A glutamate on one strand of riboflavin kinase (from Dikarya) gives this site its character: it places a negative charge right beside a cluster of valine, leucine and isoleucine side chains. The binder is a 126-residue nanobody, numbered sequentially rather than by an antibody scheme. However plausible they look, all the structures and binding effects here are computed, not measured.

Target sequence: MTSRPSVVGPDAGPEAPYPLHMEGKVISGFGRGSKELGIPTANLPVDEAMTPWISDMASGVYFGYASLALPSEHPDAPSSASSNAAPQSGTEDALLSAEAPANPPFHIFPMVMSIGYNPFYKNEVRSAEVHVLHKFTADFYDVPMRLLILGFIREEKDYKSLEALIEDINFDCEVAKNSLAREAWAPEKGRVISGKDVGGHLDAQWLVRDA

Starting nanobody: AVQLQASGGGFVQPGGSLRLSCAASGFTVDDYDMGWFRQAPGKEREFVSAISEGSGSTHYADSVKGRFTISRDNSKNTVYLQMNSLRAEDTATYYCARRLGIIGVPYQSASPVAVWGQGTQVTVSS

Predicted starting complex, target first:
């Protein structure tokens, strides 16, 4: 009935129960059907023993940040500094960069996601579908993903048409972008979001922590 | 062009069996979640069964569980619905569907279906 707000949550930052933490491995990247609609999603397997809070959450659309440990060869990952690369005088600088941790770094992106029920299990197993707000140039598989969930946008809803569904998802994405642009919702200075340095006050250490 | 062709419907007595086929063209069925829906006259389409991309995990509506089996044959690019122990309430037009991975909808919803097959009629009558 009423139009939805274009910004959710207080300007001062997320409130309880947020932030919520969830992580897992993206086995098959984005679903091919949803790519055709420009809203690709990844399923993140839910381990309810490790995420007990999920059983209490409404089925619906949430927002926050995702981080992905993309392989260094992935085109959306920063190039690893290479001591083996052809550049002559840059080799020593590349070696200093190569002293970074052996594990690939986690790259942070804004996201919207659903918490719902797994369509392939009858028992009340929760599910997570994640739409990362970044246009990836290649697929990825078996990539660790972490979610920093910061707020709730809306409940699940059945739709009369695919077009109506897409329209609401696009608005969910705008709500997420608008909400995350606020200073208390943007990660602290020094973090890189979608490859860009932004400054805010949100503690994002969990997204990039050493495993 | 992406197409789904459902076939195998017909008339059958209660307790009988039918096997529906859904032949796909323009895409590989193993790459998508595939499903069956049905619609009786005067009713909304309702979920019947689904098979997941890759792994082949299956799901069924409570009303058909134990009686219907979904499967796929990747060499024929075809999804099947084996319907056993048919009942009068199974009378409907059955539709094959390619489903999207999607946010914000219940899993039994028809709204994330981007591609529908043509229906095949199943009539269960004495």
């Amino acid at each position: 009935m009423t139009s939805r707000p274009s910004v959710v949550g207080p300007d001062a930052g997320p409130e309880a129960p947020y932030p919520l933490h969830m992580e897992g491995k993206v086995i098959s990247g984005f679903g091919r059907g949803s790519k055709e609609l420009g809203i690709p999603t990844a399923n993140l397997p839910v381990d309810e023993a490790m995420t007990p809070w999920i059983s209490d959450m409404a089925s619906g659309v949430y927002f926050g940040y995702a981080s992905l440990a993309l392989p260094s060869e992935h085109p959306d990952a920063p190039s690893s500094a290479s001591s083996n690369a052809a550049p002559q005088s840059g080799t020593e600088d590349a070696l200093l960069s190569a002293e970074a941790p052996a594990n690939p770094p986690f790259h942070i992106f804004p996201m919207v996601m659903s918490i719902g029920y797994n369509p392939f299990y009858k028992n009340e197993v929760r599910s997570a579908e994640v739409h990362v707000l970044h246009k990836f140039t290649a697929d990825f598989y078996d990539v660790p993903m972490r979610l920093l969930i910061l707020g709730f946008i809306r409940e699940e809803k059945d739709y009369k048409s695919l077009e109506a569904l897409i329209e609401d998802i696009n608005f969910d994405c705008e709500v997420a972008k608008n909400s995350l642009a606020r200073e208390a919702w943007a990660p602290e200075k020094g973090r890189v979001i979608s490859g860009k340095d932004v400054g805010g006050h949100l503690d994002a250490q969990w997204l990039v922590r050493d495993a | 062009a992406v197409q789904l062709q459902a076939s195998g419907g017909g008339f059958v007595q209660p307790g009988g069996s039918l096997r529906l086929s859904c032949a796909a063209s323009g895409f590989t069925v193993d790459d998508y979640d595939m499903g069956w829906f049905r619609q009786a006259p005067g009713k909304e389409r309702e979920f019947v069964s689904a098979i997941s991309e890759g792994s082949g995990s299956t799901h069924y509506a409570d009303s058909v569980k134990g009686r219907f089996t979904i499967s796929r044959d990747n060499s024929k690019n075809t999804v099947y619905l084996q319907m056993n122990s048919l009942r009068a309430e199974d009378t409907a037009t059955y539709y094959c569907a390619r489903r999207l991975g999607i946010i914000g909808v219940p899993y039994q919803s028809a709204s994330p279906v981007a591609v529908w097959g043509q229906g095949t009629q199943v009539t269960v009558s004495s």

That glutamate is target Glu129. Each round mutates the reference, meaning the best design so far, and is compared with it.

## Round 1: Asp31Trp + Ile103Trp

In the starting nanobody, CDR1 Asp31 forms a salt bridge with target Arg32, while CDR3 Ile103 nestles against target Val112, Met113, Ser114, Glu129 and Ile169. The double mutation is predicted to reduce affinity, so the start remains the reference. No reliable pose emerges, though excess bulk at 103 or the lost charge at 31 could be responsible.

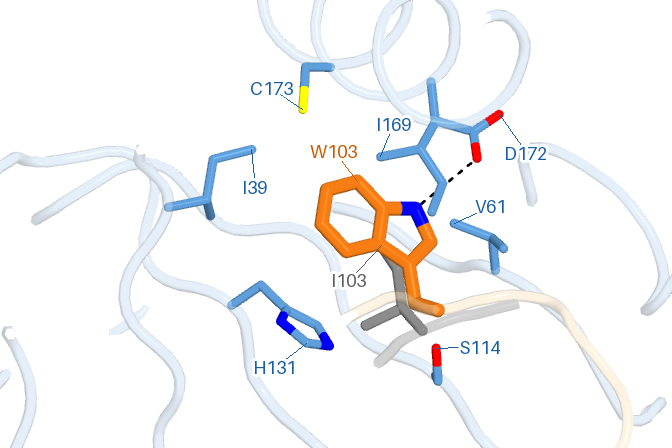
Ile103Trp near target Val61, Ser114 and Ile169, with the old side chain gray, the new one orange and target residues blue. Only one of the repeated predictions is pictured each time, with dashes for its possible hydrogen bonds; the text follows the consensus of the predictions, so the two can differ.

## Round 2: Ser52Asp + Ser111Ala

CDR2 Ser52 rests against target Phe120, and CDR3 Ser111 against target Tyr159. The change greatly helps predicted binding, and this variant becomes the reference.

The nanobody shifts: Asp52 makes no lasting contact, Ala111 stays on target Tyr159, and binder Pro112 reaches target Leu165. A methyl group may suit the aromatic neighbor better than a hydroxyl, but neither mutation can be credited alone.

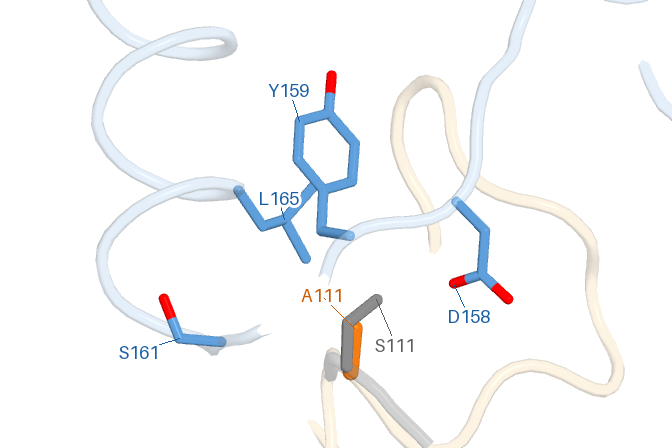
Ser111Ala beside target Asp158, Tyr159, Ser161 and Leu165.

## Round 3: Ile102Leu + Pro112Arg

In the shifted CDR3, Ile102 only grazes target Ser114 and Glu129, and Pro112 lies on target Leu165. The computation classes this mutant as affinity-enhancing, and both mutations carry forward.

Leu102 settles against target Ile39, Leu165 and Ile169, and its backbone hydrogen-bonds to target Glu129, with which Arg112 forms a salt bridge. Better hydrophobic packing is a plausible explanation, while the charge pair's share is unknown.

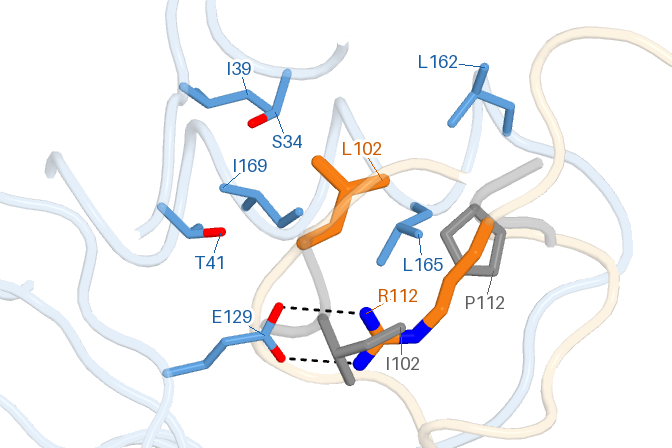
Ile102Leu + Pro112Arg among target Ile39, Glu129, Leu165 and Ile169.

## Round 4: Leu102Arg

This puts a charge in place of the leucine touching target Ile39, Leu165 and Ile169. As far as modelled binding goes, it is about neutral, and the reference keeps leucine.

Arg102 finds polar partners: a salt bridge to target Glu156 and hydrogen bonds to target Ser127 and the Tyr117 backbone. These presumably offset the lost hydrophobic contact, so quite different side chains can serve at one position.

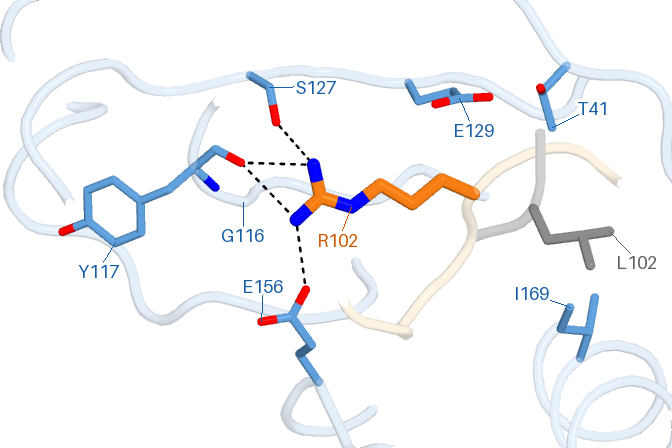
Leu102Arg with target Tyr117, Ser127, Glu129 and Glu156.

## Round 5: Gly104Gln + Val105Tyr

The backbone of CDR3 Gly104 hydrogen-bonds to target Ser114, Arg154 and Lys157, and Val105 leans on target Tyr159 and Leu165. Judged against the reference, the variant's predicted hold is far looser, and it is dropped. It cannot be placed with confidence, so crowding by the two larger side chains is only an inference.

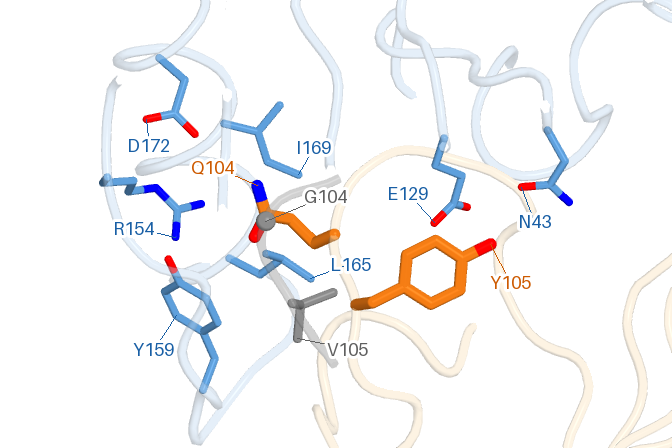
Gly104Gln + Val105Tyr laid onto the earlier pose, near target Arg154, Tyr159 and Leu165.

## Round 6: Asp31Glu + Ala111Lys

Binder Asp31 pairs with target Arg32, and binder Ala111 touches target Tyr159. Compared with the reference, these mutations are predicted to reduce affinity sharply, and neither is kept.

Glu31 retains the charge but loses the salt bridge. Lys111 stretches along target Tyr159, Lys160 and Ser161, while binder Val105 leaves target Tyr159 and binder Ser109 loses its bond to target Asp158. One or both side chains may simply be too long for the existing fit.

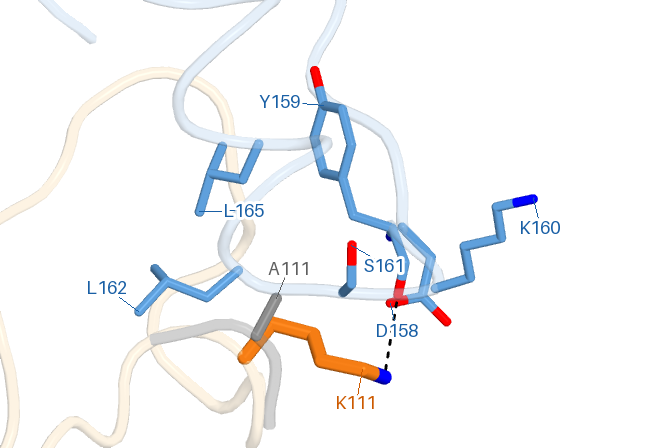
Ala111Lys alongside target Asp158, Tyr159, Lys160 and Ser161.

## Round 7: Tyr107Arg + Ser109Met

In CDR3, Tyr107 sits against target Pro119, and Ser109 hydrogen-bonds to target Asp158. The change hurts predicted binding, so the reference stands.

In a shifted pose, Arg107 forms a salt bridge with target Glu124, and Met109 contacts target Asp158, Tyr159 and Leu165. The Ser109 hydrogen bond is gone, and framework Lys65 lets go of target Phe120 and Tyr121. The new contacts apparently fail to repay those displaced.

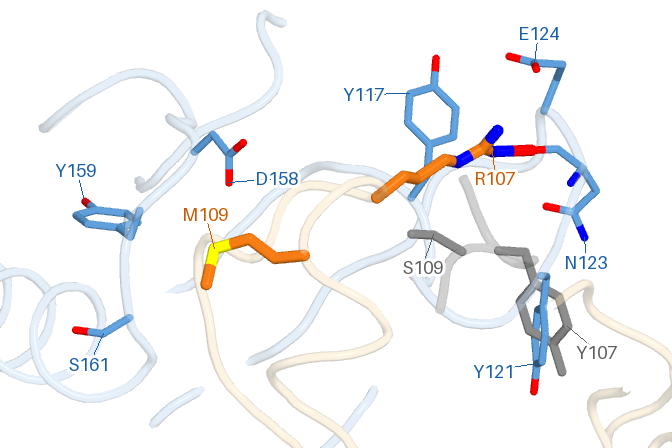
Tyr107Arg + Ser109Met near target Tyr117, Glu124, Asp158 and Tyr159, with the old binder laid onto the new pose.

## Round 8: Leu100Ile

CDR3 Leu100 touches target Gly33 and Leu162, both in helices. For predicted binding, the swap is beneficial, and Ile100 joins the reference.

Isoleucine lies along target Gly33, Ser34 and Leu37. Binder Tyr32 gains a hydrogen bond to target Glu36, and binder Glu53 gains one to the target Arg32 backbone, although binder Gly101 loses its bonds to target Ser34 and Thr41. Branching closer to the backbone probably fits this helix surface better.

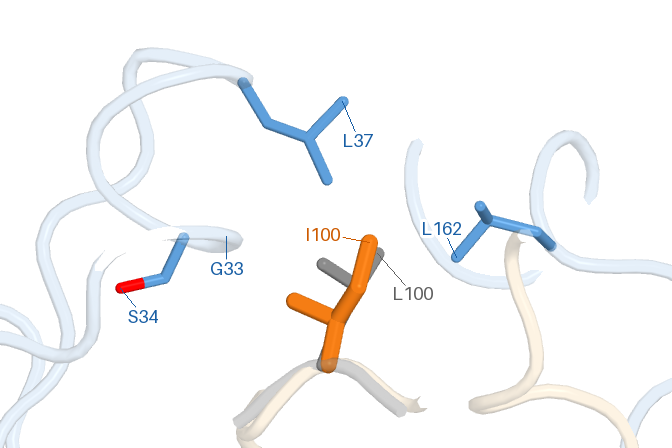
Leu100Ile with target Gly33, Ser34, Leu37 and Leu162.

## Round 9: Glu53Arg

CDR2 Glu53 contacts target Gly31 and hydrogen-bonds to the backbone of target Arg32. The charge reversal is classed as affinity-reducing in the prediction and is set aside.

Arg53 still touches target Gly31 but bonds to the target Gly29 backbone instead. Unlike glutamate, arginine's side chain cannot accept a hydrogen bond from a backbone amide, and its positive charge may be unwelcome near target Arg32.

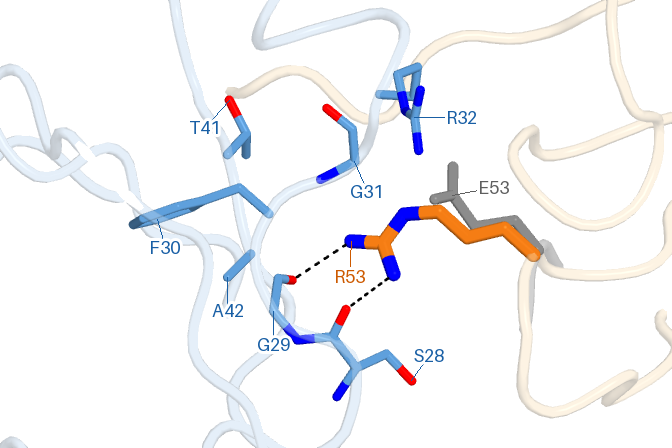
Glu53Arg next to target Gly29, Phe30, Gly31 and Arg32.

## Round 10: Ile103Phe + Gly104Phe

Binder Ile103 occupies the pocket around target Val112, Met113, Ser114 and Ile169, with Gly104 making its backbone bonds next door. The variant's computed grip is much looser than the reference's, and it goes no further.

Phe104 takes over that pocket, leaving Phe103 with just target Glu129, and the glycine's hydrogen bonds disappear. Filling the pocket from the neighboring position seems to cost the loop its backbone anchoring.

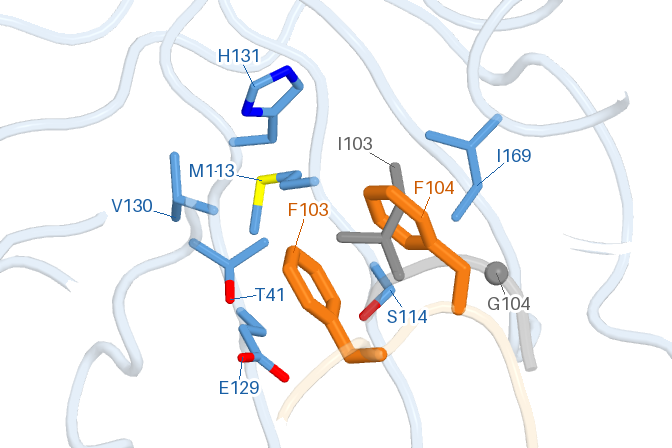
Ile103Phe + Gly104Phe among target Met113, Ser114, Glu129 and Ile169.

## Round 11: Leu102Val + Gly104Arg

Binder Leu102 now contacts target Leu37, Ile39, Leu165 and Ile169, while Gly104 bonds to target Ser114, Arg154 and Lys157. The pair is predicted to lower affinity greatly, leaving the reference unchanged. There is no trustworthy pose to inspect. Valine may fall short of the patch, or arginine may lack room where glycine sits.

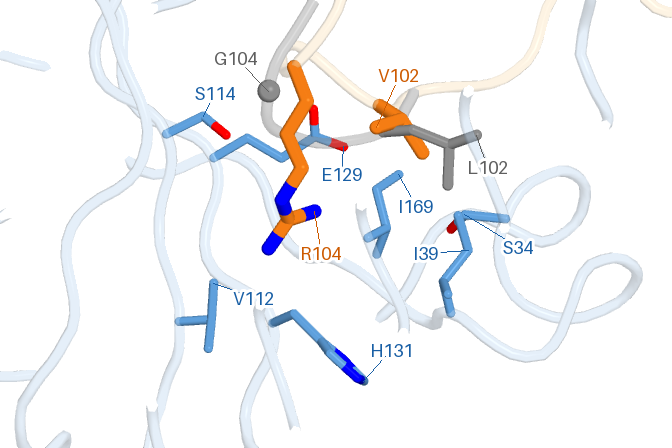
Leu102Val + Gly104Arg near target Ile39, Ser114, Glu129 and Ile169.

## Round 12: Ile103Leu + Arg112Tyr

Both original binder residues meet target Glu129, Ile103 from within its pocket and Arg112 through a salt bridge. The change badly hurts modelled binding and is discarded. With no dependable pose, contacts cannot explain the loss. The pocket may be sensitive to branching, or the tyrosine ring may fit poorly.

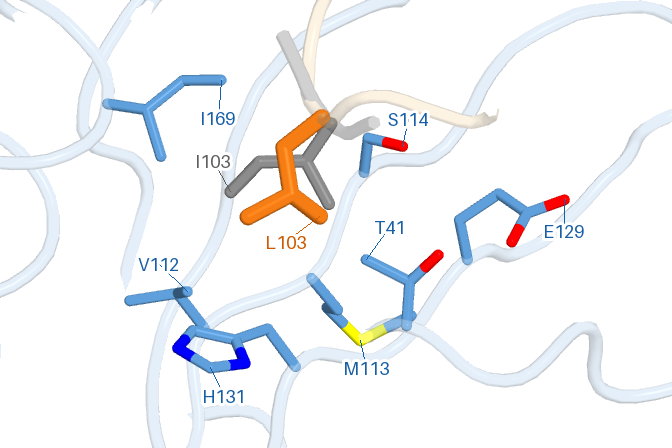
Ile103Leu surrounded by target Val112, Met113, Ser114, Glu129 and Ile169.

## Round 13: Ile103Trp + Val113Leu

Binder Ile103 lies between the target strands and target Ile169, whereas CDR3 Val113 merely brushes target Leu162. For expected binding, this combination is strongly detrimental, and the reference stays. Again the pose is uncertain. Both variants carrying Trp103 lose ground, which suggests an overfilled pocket, though neither tests tryptophan alone.

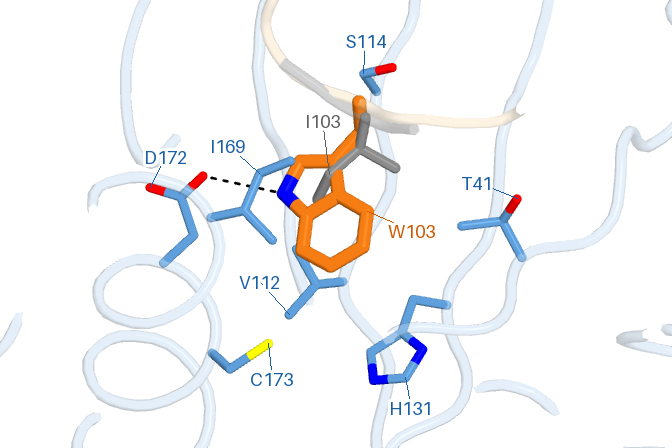
Ile103Trp with target Val112, Ser114, His131 and Ile169.

## Round 14: Gly101Asp + Gly104Ala

CDR3 Gly101 skims target Ser34, Thr41 and Glu129, and Gly104 bonds to target Ser114, Arg154 and Lys157. The mutant's predicted class is strongly affinity-reducing, so both glycines stay.

Asp101 brings its negative charge close to target Glu129, and Ala104 keeps only the bond to target Ser114. Repulsion could be to blame, and even a methyl group at 104 may disturb the backbone.

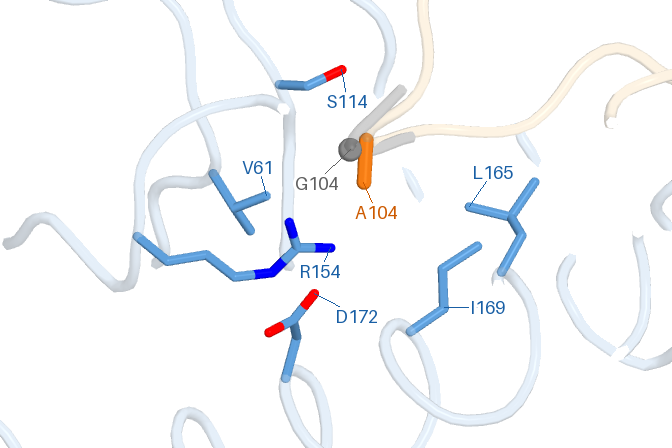
Gly104Ala near target Val61, Ser114, Arg154 and Ile169.

## Round 15: Arg112Lys

This exchanges one positive side chain for another where the binder forms a salt bridge with target Glu129. The predicted hold is neither noticeably firmer nor looser, and arginine is retained.

Lys112 gives up the bridge and only grazes target Leu165. The bridge therefore seems to add little, perhaps because pairing charges also means stripping water from them.

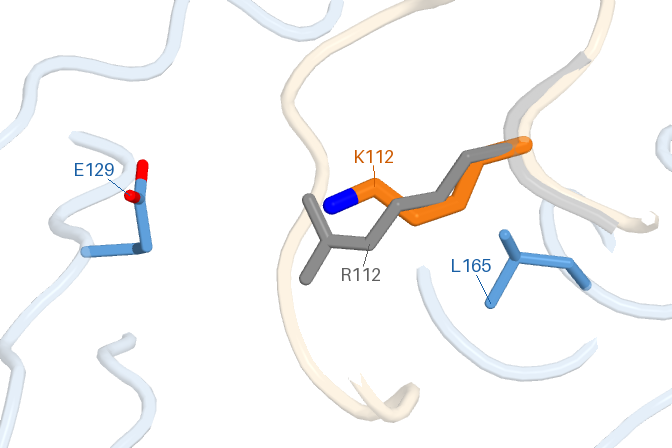
Arg112Lys with target Glu129 and Leu165.

## What this target wants

The best design overall comes from round 8. It carries Ser52Asp + Leu100Ile + Ile102Leu + Ser111Ala + Pro112Arg and is predicted to bind far better than the start.

Final nanobody: AVQLQASGGGFVQPGGSLRLSCAASGFTVDDYDMGWFRQAPGKEREFVSAIDEGSGSTHYADSVKGRFTISRDNSKNTVYLQMNSLRAEDTATYYCARRIGLIGVPYQSAARVAVWGQGTQVTVSS

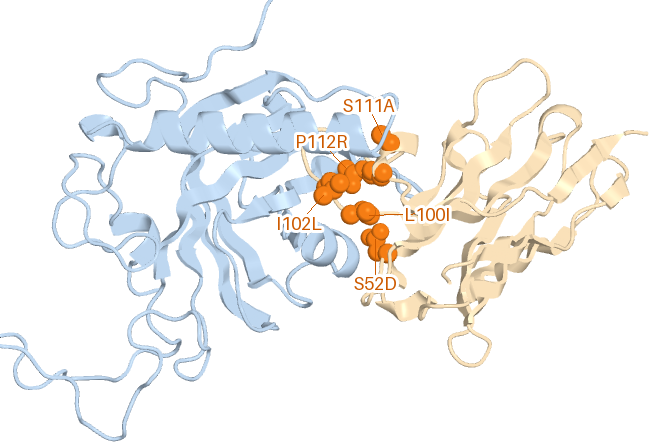
The whole final complex, with the target pale blue, the binder pale orange and side chains that differ from the start as orange spheres.

The predictions favor a CDR3 that presents medium-sized aliphatic side chains: Ile100 along the target helix at Gly33 to Leu37, Leu102 on the hydrophobic patch, Ile103 in the pocket by target Val112 and Ile169, and Val105 against target Tyr159. They also favor glycine at binder position 104, whose backbone bonds directly to the target. Every variant altering 103 or 104 fares worse, although each carries a second mutation.

Around this core, the preferred binder keeps Glu53 and Asp31 near target Arg32, Tyr107 on target Pro119, Ser109 by target Asp158 and a small Ala111 on target Tyr159. Binder position 102 tolerates arginine, and 112 tolerates lysine. The predictions argue against arginine at binder position 53 and, on the evidence of paired mutations, against bulk at 103 or 104, a long side chain at 111, and an acid at 101 facing target Glu129.